Mutating a nanobody against a PRC-barrel protein

The target was a PRC-barrel domain containing protein from Burkholderiaceae, possibly a single domain of it: MTTLHTPDRPVDDGNGGKLVEHDSGDEPGPMVTTTDGLKGSKIVASDGEDVGSVFDIVLDLHHGRIAYAVASSGGTGEMLCAIPWNAMKYDIGDKSFHLDVTAAHVKGTPGFDDEHWPVMTQSRWGMSLHQYYNRTPYWVAG

The starting nanobody, numbered sequentially along its chain, was: DVQLQASGGGSVQAGGSLRLSCVASQNITSNYSVGWYRQVPGSQRERVALIIFGVTEYAGSVEGRFTISRDNAKNSIYLQMNNLKPEDSAVYYCRAALNGSYWGQGTQVTVSS

Structure prediction before any mutation:
Amino acid sequence: MTTLHTPDRPVDDGNGGKLVEHDSGDEPGPMVTTTDGLKGSKIVASDGEDVGSVFDIVLDLHHGRIAYAVASSGGTGEMLCAIPWNAMKYDIGDKSFHLDVTAAHVKGTPGFDDEHWPVMTQSRWGMSLHQYYNRTPYWVAG
Amino acid sequence: DVQLQASGGGSVQAGGSLRLSCVASQNITSNYSVGWYRQVPGSQRERVALIIFGVTEYAGSVEGRFTISRDNAKNSIYLQMNNLKPEDSAVYYCRAALNGSYWGQGTQVTVSS
Repeated sequence: MTTLHTPDRPVDDGNGGKLVEHDSGDEPGPMVTTTDGLKGSKIVASDGEDVGSVFDIVLDLHHGRIAYAVASSGGTGEMLCAIPWNAMKYDIGDKSFHLDVTAAHVKGTPGFDDEHWPVMTQSRWGMSLHQYYNRTPYWVAG
Repeated sequence: DVQLQASGGGSVQAGGSLRLSCVASQNITSNYSVGWYRQVPGSQRERVALIIFGVTEYAGSVEGRFTISRDNAKNSIYLQMNNLKPEDSAVYYCRAALNGSYWGQGTQVTVSS
């Protein structure tokens, strides 16, 4: 039995339905976390292999979007790669990210280190990265 | 395991040109990011040029003067350096990175005023 969401209906609905145990009838609030709450999360490929963990999150301030996760395969900043946010699905249950590509596919991504990030504002770089993951770039209307 | 062999350094007068070459021991496919870095004693290694996903990037201090290129058929990475200045003097290192990071041994460039 759900407990809290049996409160009286909102004041503007006095013609009650039944007192029903159902999902509260309220839509859940937004699913939110901090970027710090995502760092260290495992990234799991479609073949079940662990390809690393979230090192950092890249935000697109112009569009108000998350652009990329930066993944670390070695636990240090020496071997980083970028993964489009729209290529990943977050699993709340195991608190990890899942990809629809194999570990070998992820490992075929060009790497960089924490001291020498590529210029991520170049549209051709972002388009190429999204294309590598079979995704439309998040900033393209479509 | 990729081994990189850098060459083409040397001494040149200011305003001169040099072409650095870096040959890989095995195929460096287009998926590798490739770049050139330089280091002066007592300083951190600085990225000079990068190719990643076919997009080139340059440090502001060399833009317009240096050109990075690659020839995948020859497993080679190049840096054409024009209009050299004394402040370009450094050891230059090539790098290739995919599922690992591999560095050349370095080649010295000395630009005299």

All structures and binding effects described here were predicted by computation, and none was measured in a laboratory.

The first candidate carried I52F+F53V in the binder's CDR2. Ile52 had rested against target Pro110, Pro118 and Trp125, and Phe53 against target Pro110, Trp125, Ser128 and Leu129. Predicted affinity decreased relative to the start, and no reliable pose emerged. Moving the aromatic ring one position earlier may have spoiled the fit to this largely hydrophobic patch.

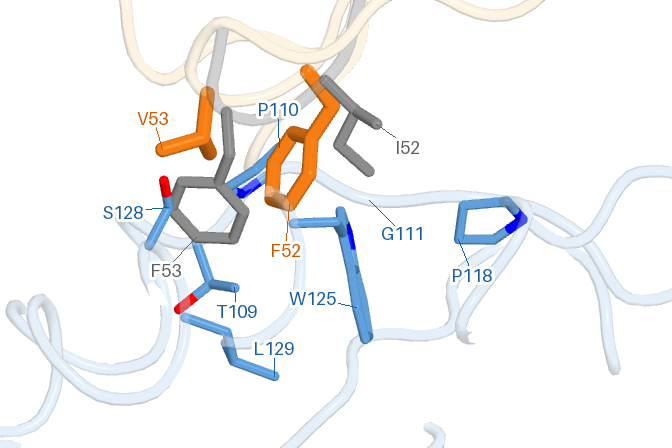
I52F+F53V overlaid on the earlier pose near target Pro110 and Trp125, with old side chains gray, new ones orange and target residues blue. Throughout, dashed lines are the polar contacts of just the one model drawn; the text follows the consensus of the predictions, so the two can differ.

L98R+G100Q changed CDR3, where Leu98 had lain against target Gly108 and Thr109 and Gly100 had only grazed target Met79. The pair came out ahead in the prediction and became the running best. Arg98 lay against target Lys107 and Gly108, Gln100 remained peripheral, and binder Ala97 gained a backbone hydrogen bond with target Gly111. The loop may have seated better, though neither mutation could be credited alone.

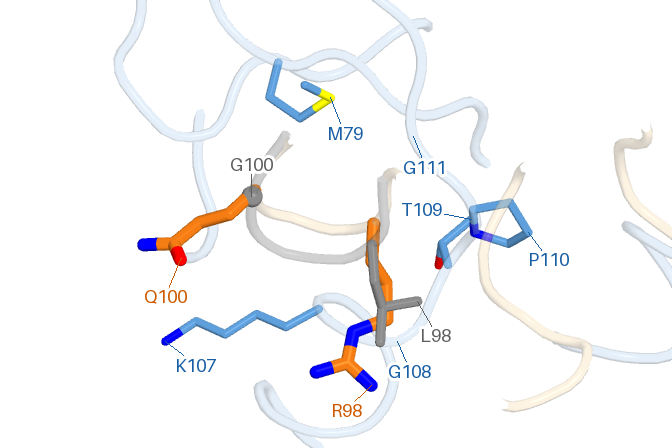
L98R+G100Q beside target Met79, Lys107 and Gly108.

R98D+Q100V revisited both positions, replacing the arginine beside target Lys107 and Gly108 and the glutamine that brushed Met79. This was computed to be strongly unfavorable. No dependable pose was available to explain why, but placing an acid near a target lysine was evidently not enough.

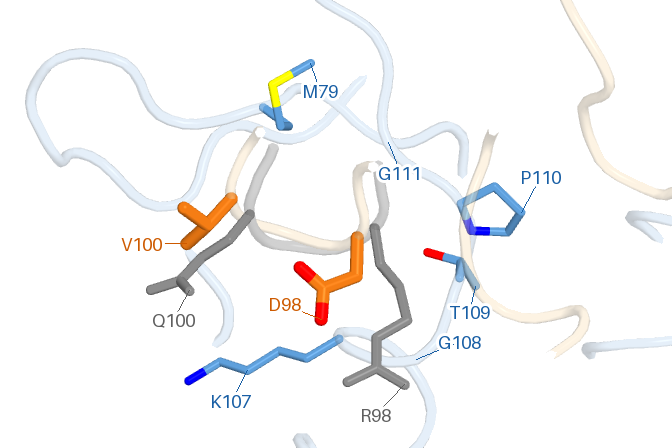
R98D+Q100V with target Met79, Lys107 and Gly108.

F53Y+V55I enlarged two CDR2 residues. In the running best, Phe53 touched target Pro110, Trp125, Ser128, Leu129 and Tyr132, while Val55 touched target Gln122, Arg124 and Trp125. The candidate came out behind in the prediction. Tyr53 lost contact with Tyr132 and Ile55 with Gln122, suggesting that the added hydroxyl, the added methyl or both fitted poorly against the target's helix.

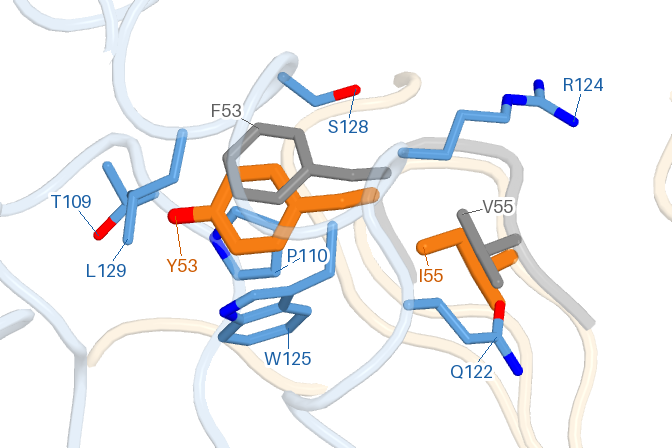
F53Y+V55I near target Gln122, Trp125 and Leu129.

V55Y put an aromatic ring in place of the valine that met target Gln122, Arg124 and Trp125. Predicted affinity decreased sharply, and the binder could not be placed with confidence. As with isoleucine, the likely difficulty was too little room beside the helix.

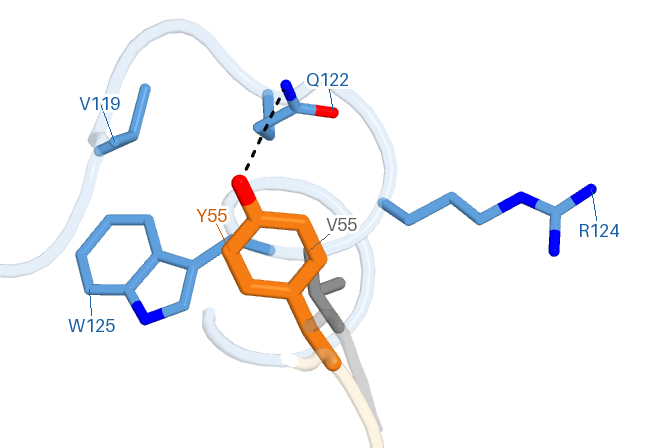
V55Y beside target Gln122, Arg124 and Trp125.

R95K+R98H altered two CDR3 arginines: Arg95 formed a salt bridge with target Asp113, and Arg98 lay against target Lys107 and Gly108. The combination was predicted to diminish binding. Lys95 nevertheless kept the salt bridge and reached target Met79, His98 hydrogen bonded to the backbone at target Lys107 and Gly111, and binder Tyr37 gained a hydrogen bond to Asp113. These contacts did not account for the decline.

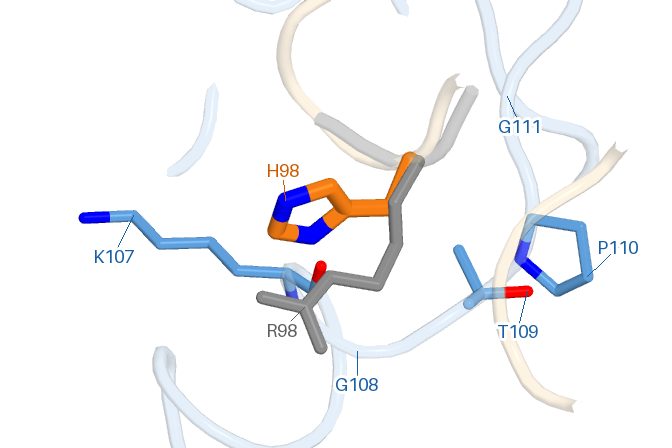
R98H with target Lys107, Gly108 and Gly111.

G54P replaced a CDR2 glycine that made only glancing contact with target Arg124. It fell far behind in the prediction and gave no trustworthy pose. Glycine permits backbone angles that proline forbids, so the mutation probably distorted the turn holding binder Phe53 and Val55 against the target.

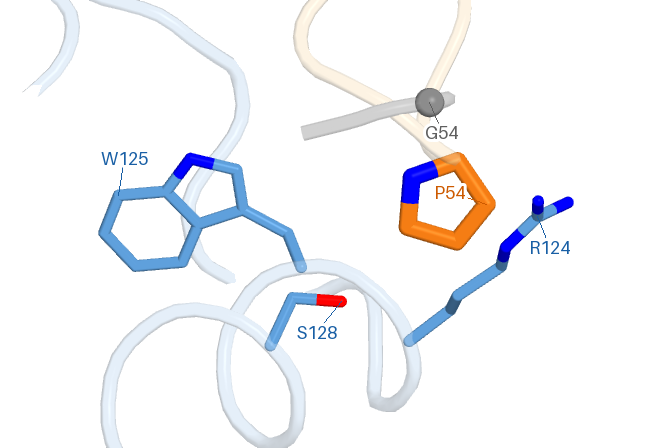
G54P overlaid on the earlier pose near target Arg124, Trp125 and Ser128.

In CDR1, N31L exchanged an asparagine that hydrogen bonded to the backbone of target Gly108. The mutation was predicted to diminish binding greatly, and the pose became uncertain. Leucine is similar in size but has no polar side-chain group, which plausibly suited it poorly to this stretch of target backbone.

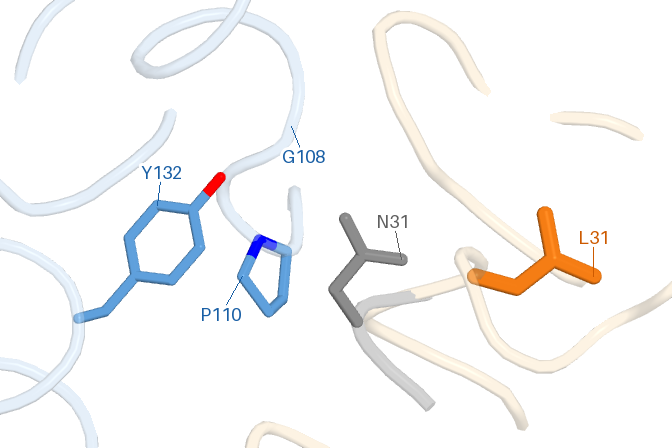
N31L overlaid on the earlier pose near target Gly108, Pro110 and Tyr132.

N99G removed the CDR3 side chain that leaned on target Lys107. It was computed to be unfavorable, with no well-defined pose. Losing that contact, or making the loop more flexible, could have been responsible.

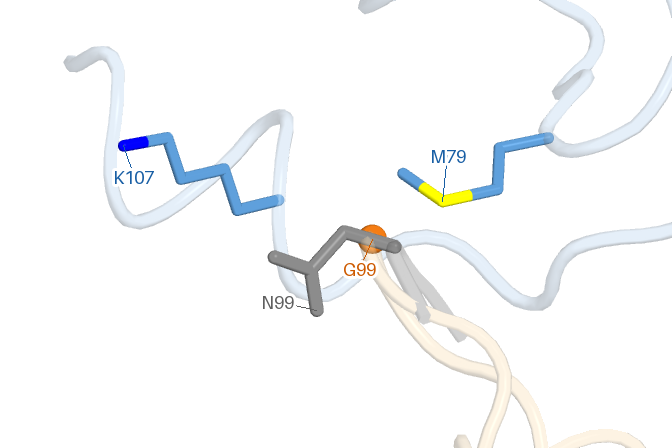
N99G near target Met79 and Lys107.

A97M lengthened a CDR3 residue that touched target Met79 and shared a backbone hydrogen bond with target Gly111. Predicted affinity increased, and the mutation joined L98R+G100Q in the running best. Met97 kept both interactions and also packed against target Gly111, Phe112 and Asp113. Its flexible, unbranched side chain appeared to fill space that alanine had left empty.

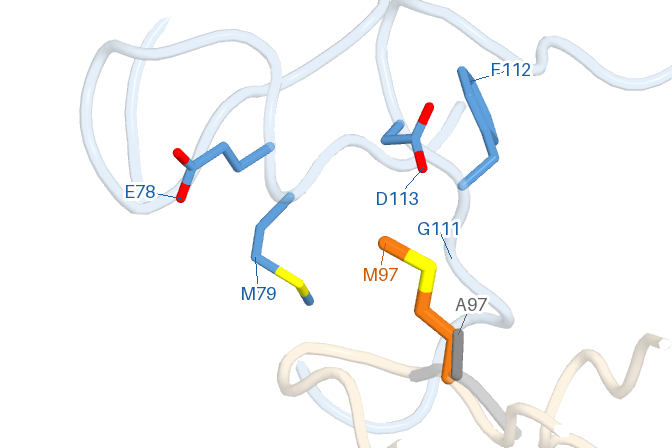
A97M among target Met79, Gly111, Phe112 and Asp113.

L50V shortened the CDR2 leucine that rested on target Pro118. This candidate came out far behind in the prediction. Val50 made no consistent contact with the target, and binder Met97 lost its backbone hydrogen bond with target Gly111. Valine was probably too short to reach the proline ring, and the gap may have unsettled the wider interface.

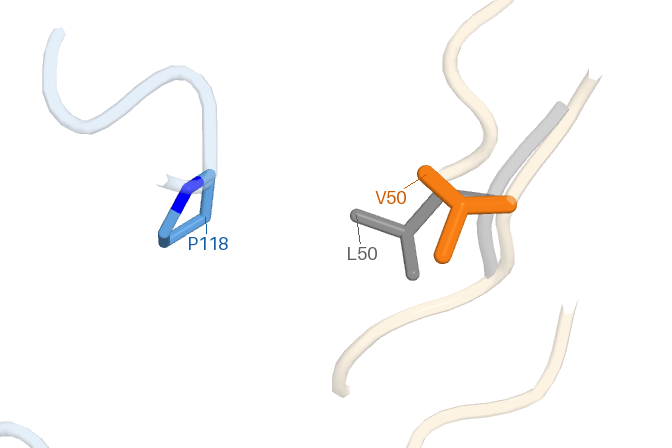
L50V beside target Pro118.

V55A+E57Q again changed CDR2. Val55 now touched target Arg124 and Trp125, while Glu57 lay on target Pro118 and Val119 and hydrogen bonded to the Val119 backbone. The pair was predicted to boost binding and was carried into the running best. Both new residues preserved those contacts, and Gln57 added packing and a hydrogen bond with target Gln122. The backbones of binder Phe53 and Thr56 also gained hydrogen bonds, to target Ser128 and Gln122 respectively. A smaller residue at 55 may have let the loop settle closer, and an amide at 57 can donate hydrogen bonds as well as accept them, but the two effects were not separated.

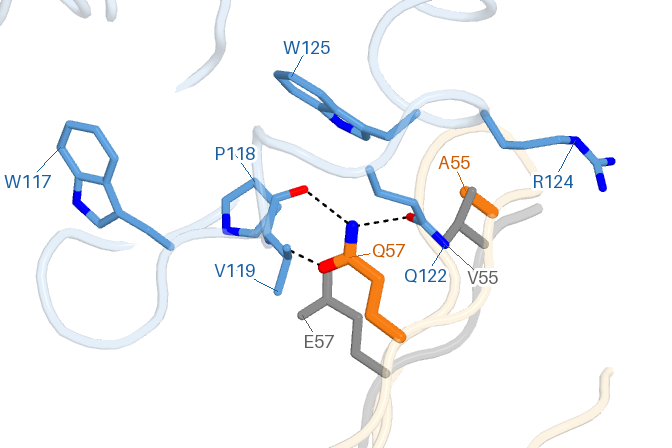
V55A+E57Q near target Val119, Gln122, Arg124 and Trp125.

S33D+I52L involved CDR1 and CDR2. Ser33 had hydrogen bonded to the backbone of target Gly111, and Ile52 had packed against target Pro110, Pro118 and Trp125. Predicted affinity decreased steeply, and no convincing pose remained. Aspartate may have brought an unwelcome charge close to the target backbone, or leucine's different branching may have fitted the hydrophobic patch badly.

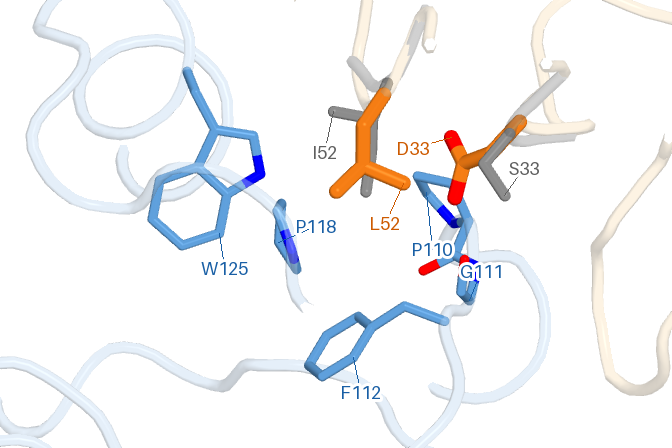
S33D+I52L overlaid on the earlier pose near target Pro110, Gly111 and Trp125.

F53Y+Q57R changed the phenylalanine lying across target Pro110, Trp125, Ser128, Leu129 and Tyr132, along with the glutamine hydrogen bonded to target Val119 and Gln122. The pair was computed to be highly unfavorable and lacked a reliable pose. Both candidates containing Tyr53 had now lost ground, hinting that its hydroxyl was unwelcome, although the long, charged Arg57 could equally have been the cause here.

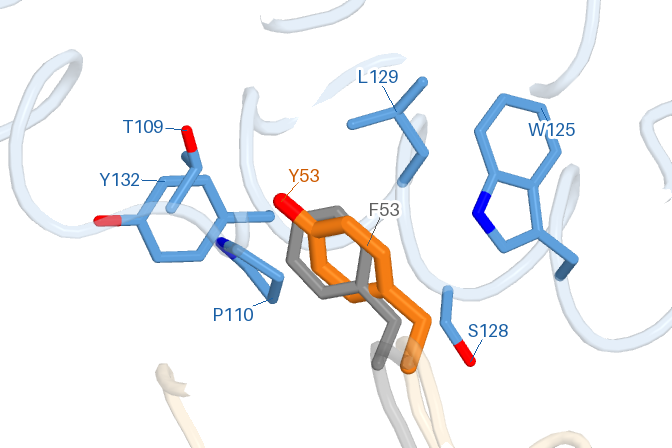
F53Y with target Pro110, Trp125, Leu129 and Tyr132.

N31L+M97F combined a CDR1 and a CDR3 mutation. By this stage Asn31 only skimmed target Gly108, Thr109 and Pro110, while Met97 packed against target Met79, Gly111 and Phe112. The candidate finished well behind in the prediction, its pose unresolved. Because N31L alone had been strongly unfavorable earlier, this said little about phenylalanine at 97.

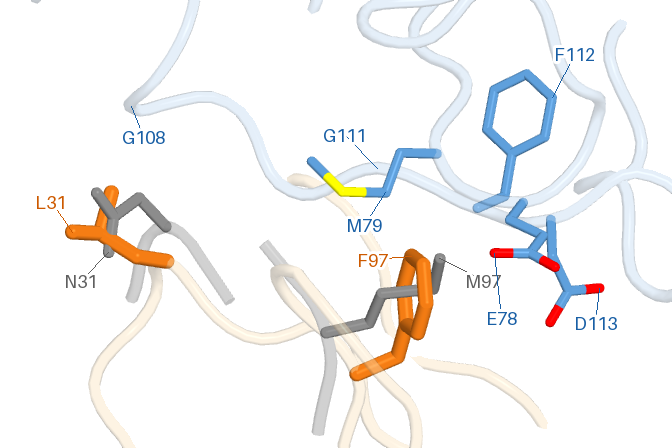
N31L+M97F near target Met79, Gly108 and Phe112.

Y32F removed the hydroxyl from a CDR1 tyrosine at the fringe of target Pro110. Predicted affinity was essentially unchanged, and the running best was kept. Phe32 made the same faint contact, so the hydroxyl seemed to contribute little.

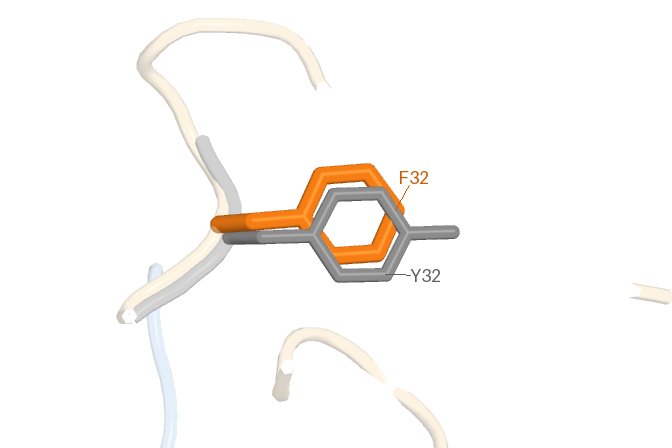
Y32F, with no target residue close enough to be drawn.

Q57T shortened the glutamine that lay along target Pro118, Val119 and Gln122 and hydrogen bonded to the latter two. The mutation was predicted to diminish binding. Thr57 retained only packing against Val119, and the backbones of binder Arg45 and Gly54 lost their hydrogen bonds to target His116 and Arg124. Threonine is polar but apparently lacked the necessary reach. Since this mutation came alone, it gave direct support for glutamine at 57.

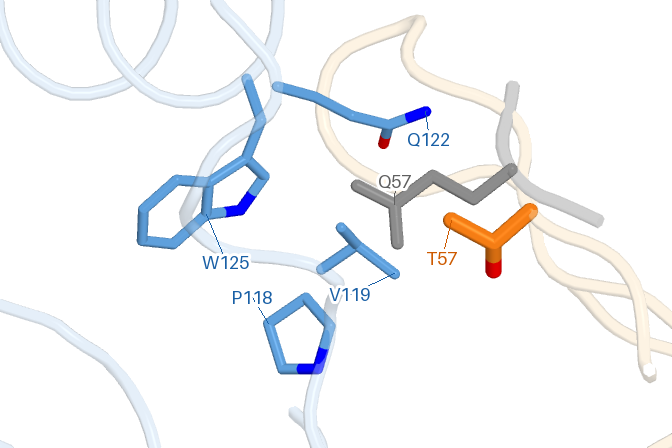
Q57T beside target Pro118, Val119 and Gln122.

S33Y+R95N replaced the serine hydrogen bonded to the backbone of target Gly111 and the arginine paired with target Asp113. Predicted affinity decreased markedly, and no credible pose was found. Tyrosine may have been too bulky for the serine's site, and neutral asparagine could not form the salt bridge; either might have sufficed.

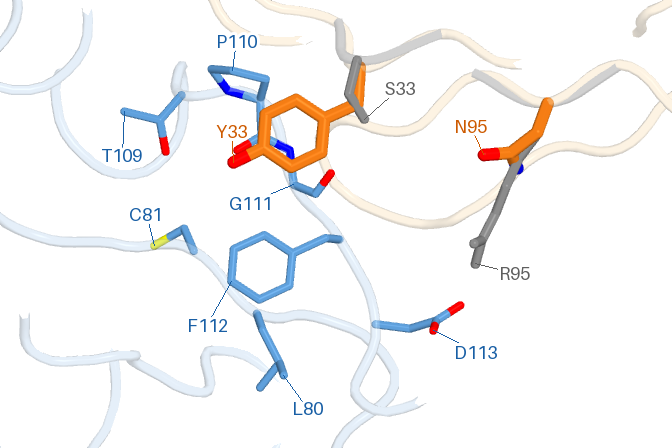
S33Y+R95N overlaid on the earlier pose near target Gly111, Phe112 and Asp113.

The best design overall carried V55A+E57Q+A97M+L98R+G100Q. It came out far ahead of the start in the prediction, with a confidently modelled interface.

Its sequence was: DVQLQASGGGSVQAGGSLRLSCVASQNITSNYSVGWYRQVPGSQRERVALIIFGATQYAGSVEGRFTISRDNAKNSIYLQMNNLKPEDSAVYYCRAMRNQSYWGQGTQVTVSS

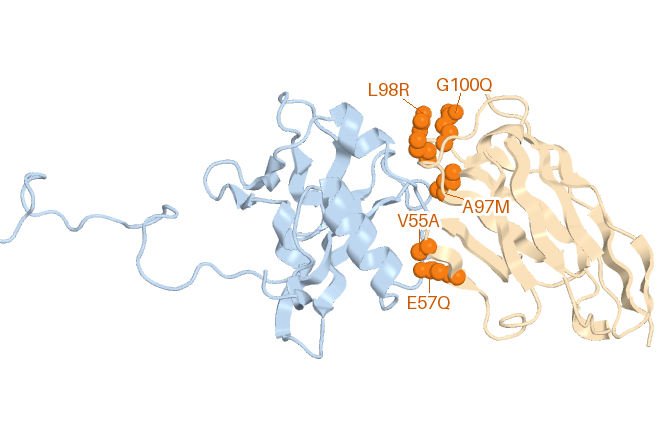
The final complex, with the target pale blue, the binder pale orange and the side chains that differ from the start as orange spheres.

The predictions favored a binder whose CDR2 covered the hydrophobic surface formed by target Pro110, Pro118, Trp125 and Leu129, using Leu50, Ile52 and Phe53. Next to these, they favored a flexible Gly54, a small side chain at 55, and Gln57, long enough to hydrogen bond with target Val119 and Gln122.

Along the target loop from Gly108 to Asp113, the favored binder offered a small, polar Ser33 to the Gly111 backbone, Arg95 to Asp113, a flexible hydrophobic Met97 to Met79 and Phe112, and Arg98 to Gly108. Framework residues Tyr37, Arg45 and Arg47 held the target around His116 and Trp117, although they were never varied. Binder positions 32 and 100 stayed at the margin.

The clearest things to avoid, each computed to be unfavorable on its own, were a shorter side chain at binder position 50 or 57, proline at 54, a bulky ring at 55, leucine at 31 and glycine at 99. The preferences at 33, 52, 53, 95 and 98 were less certain because they rested on paired mutations.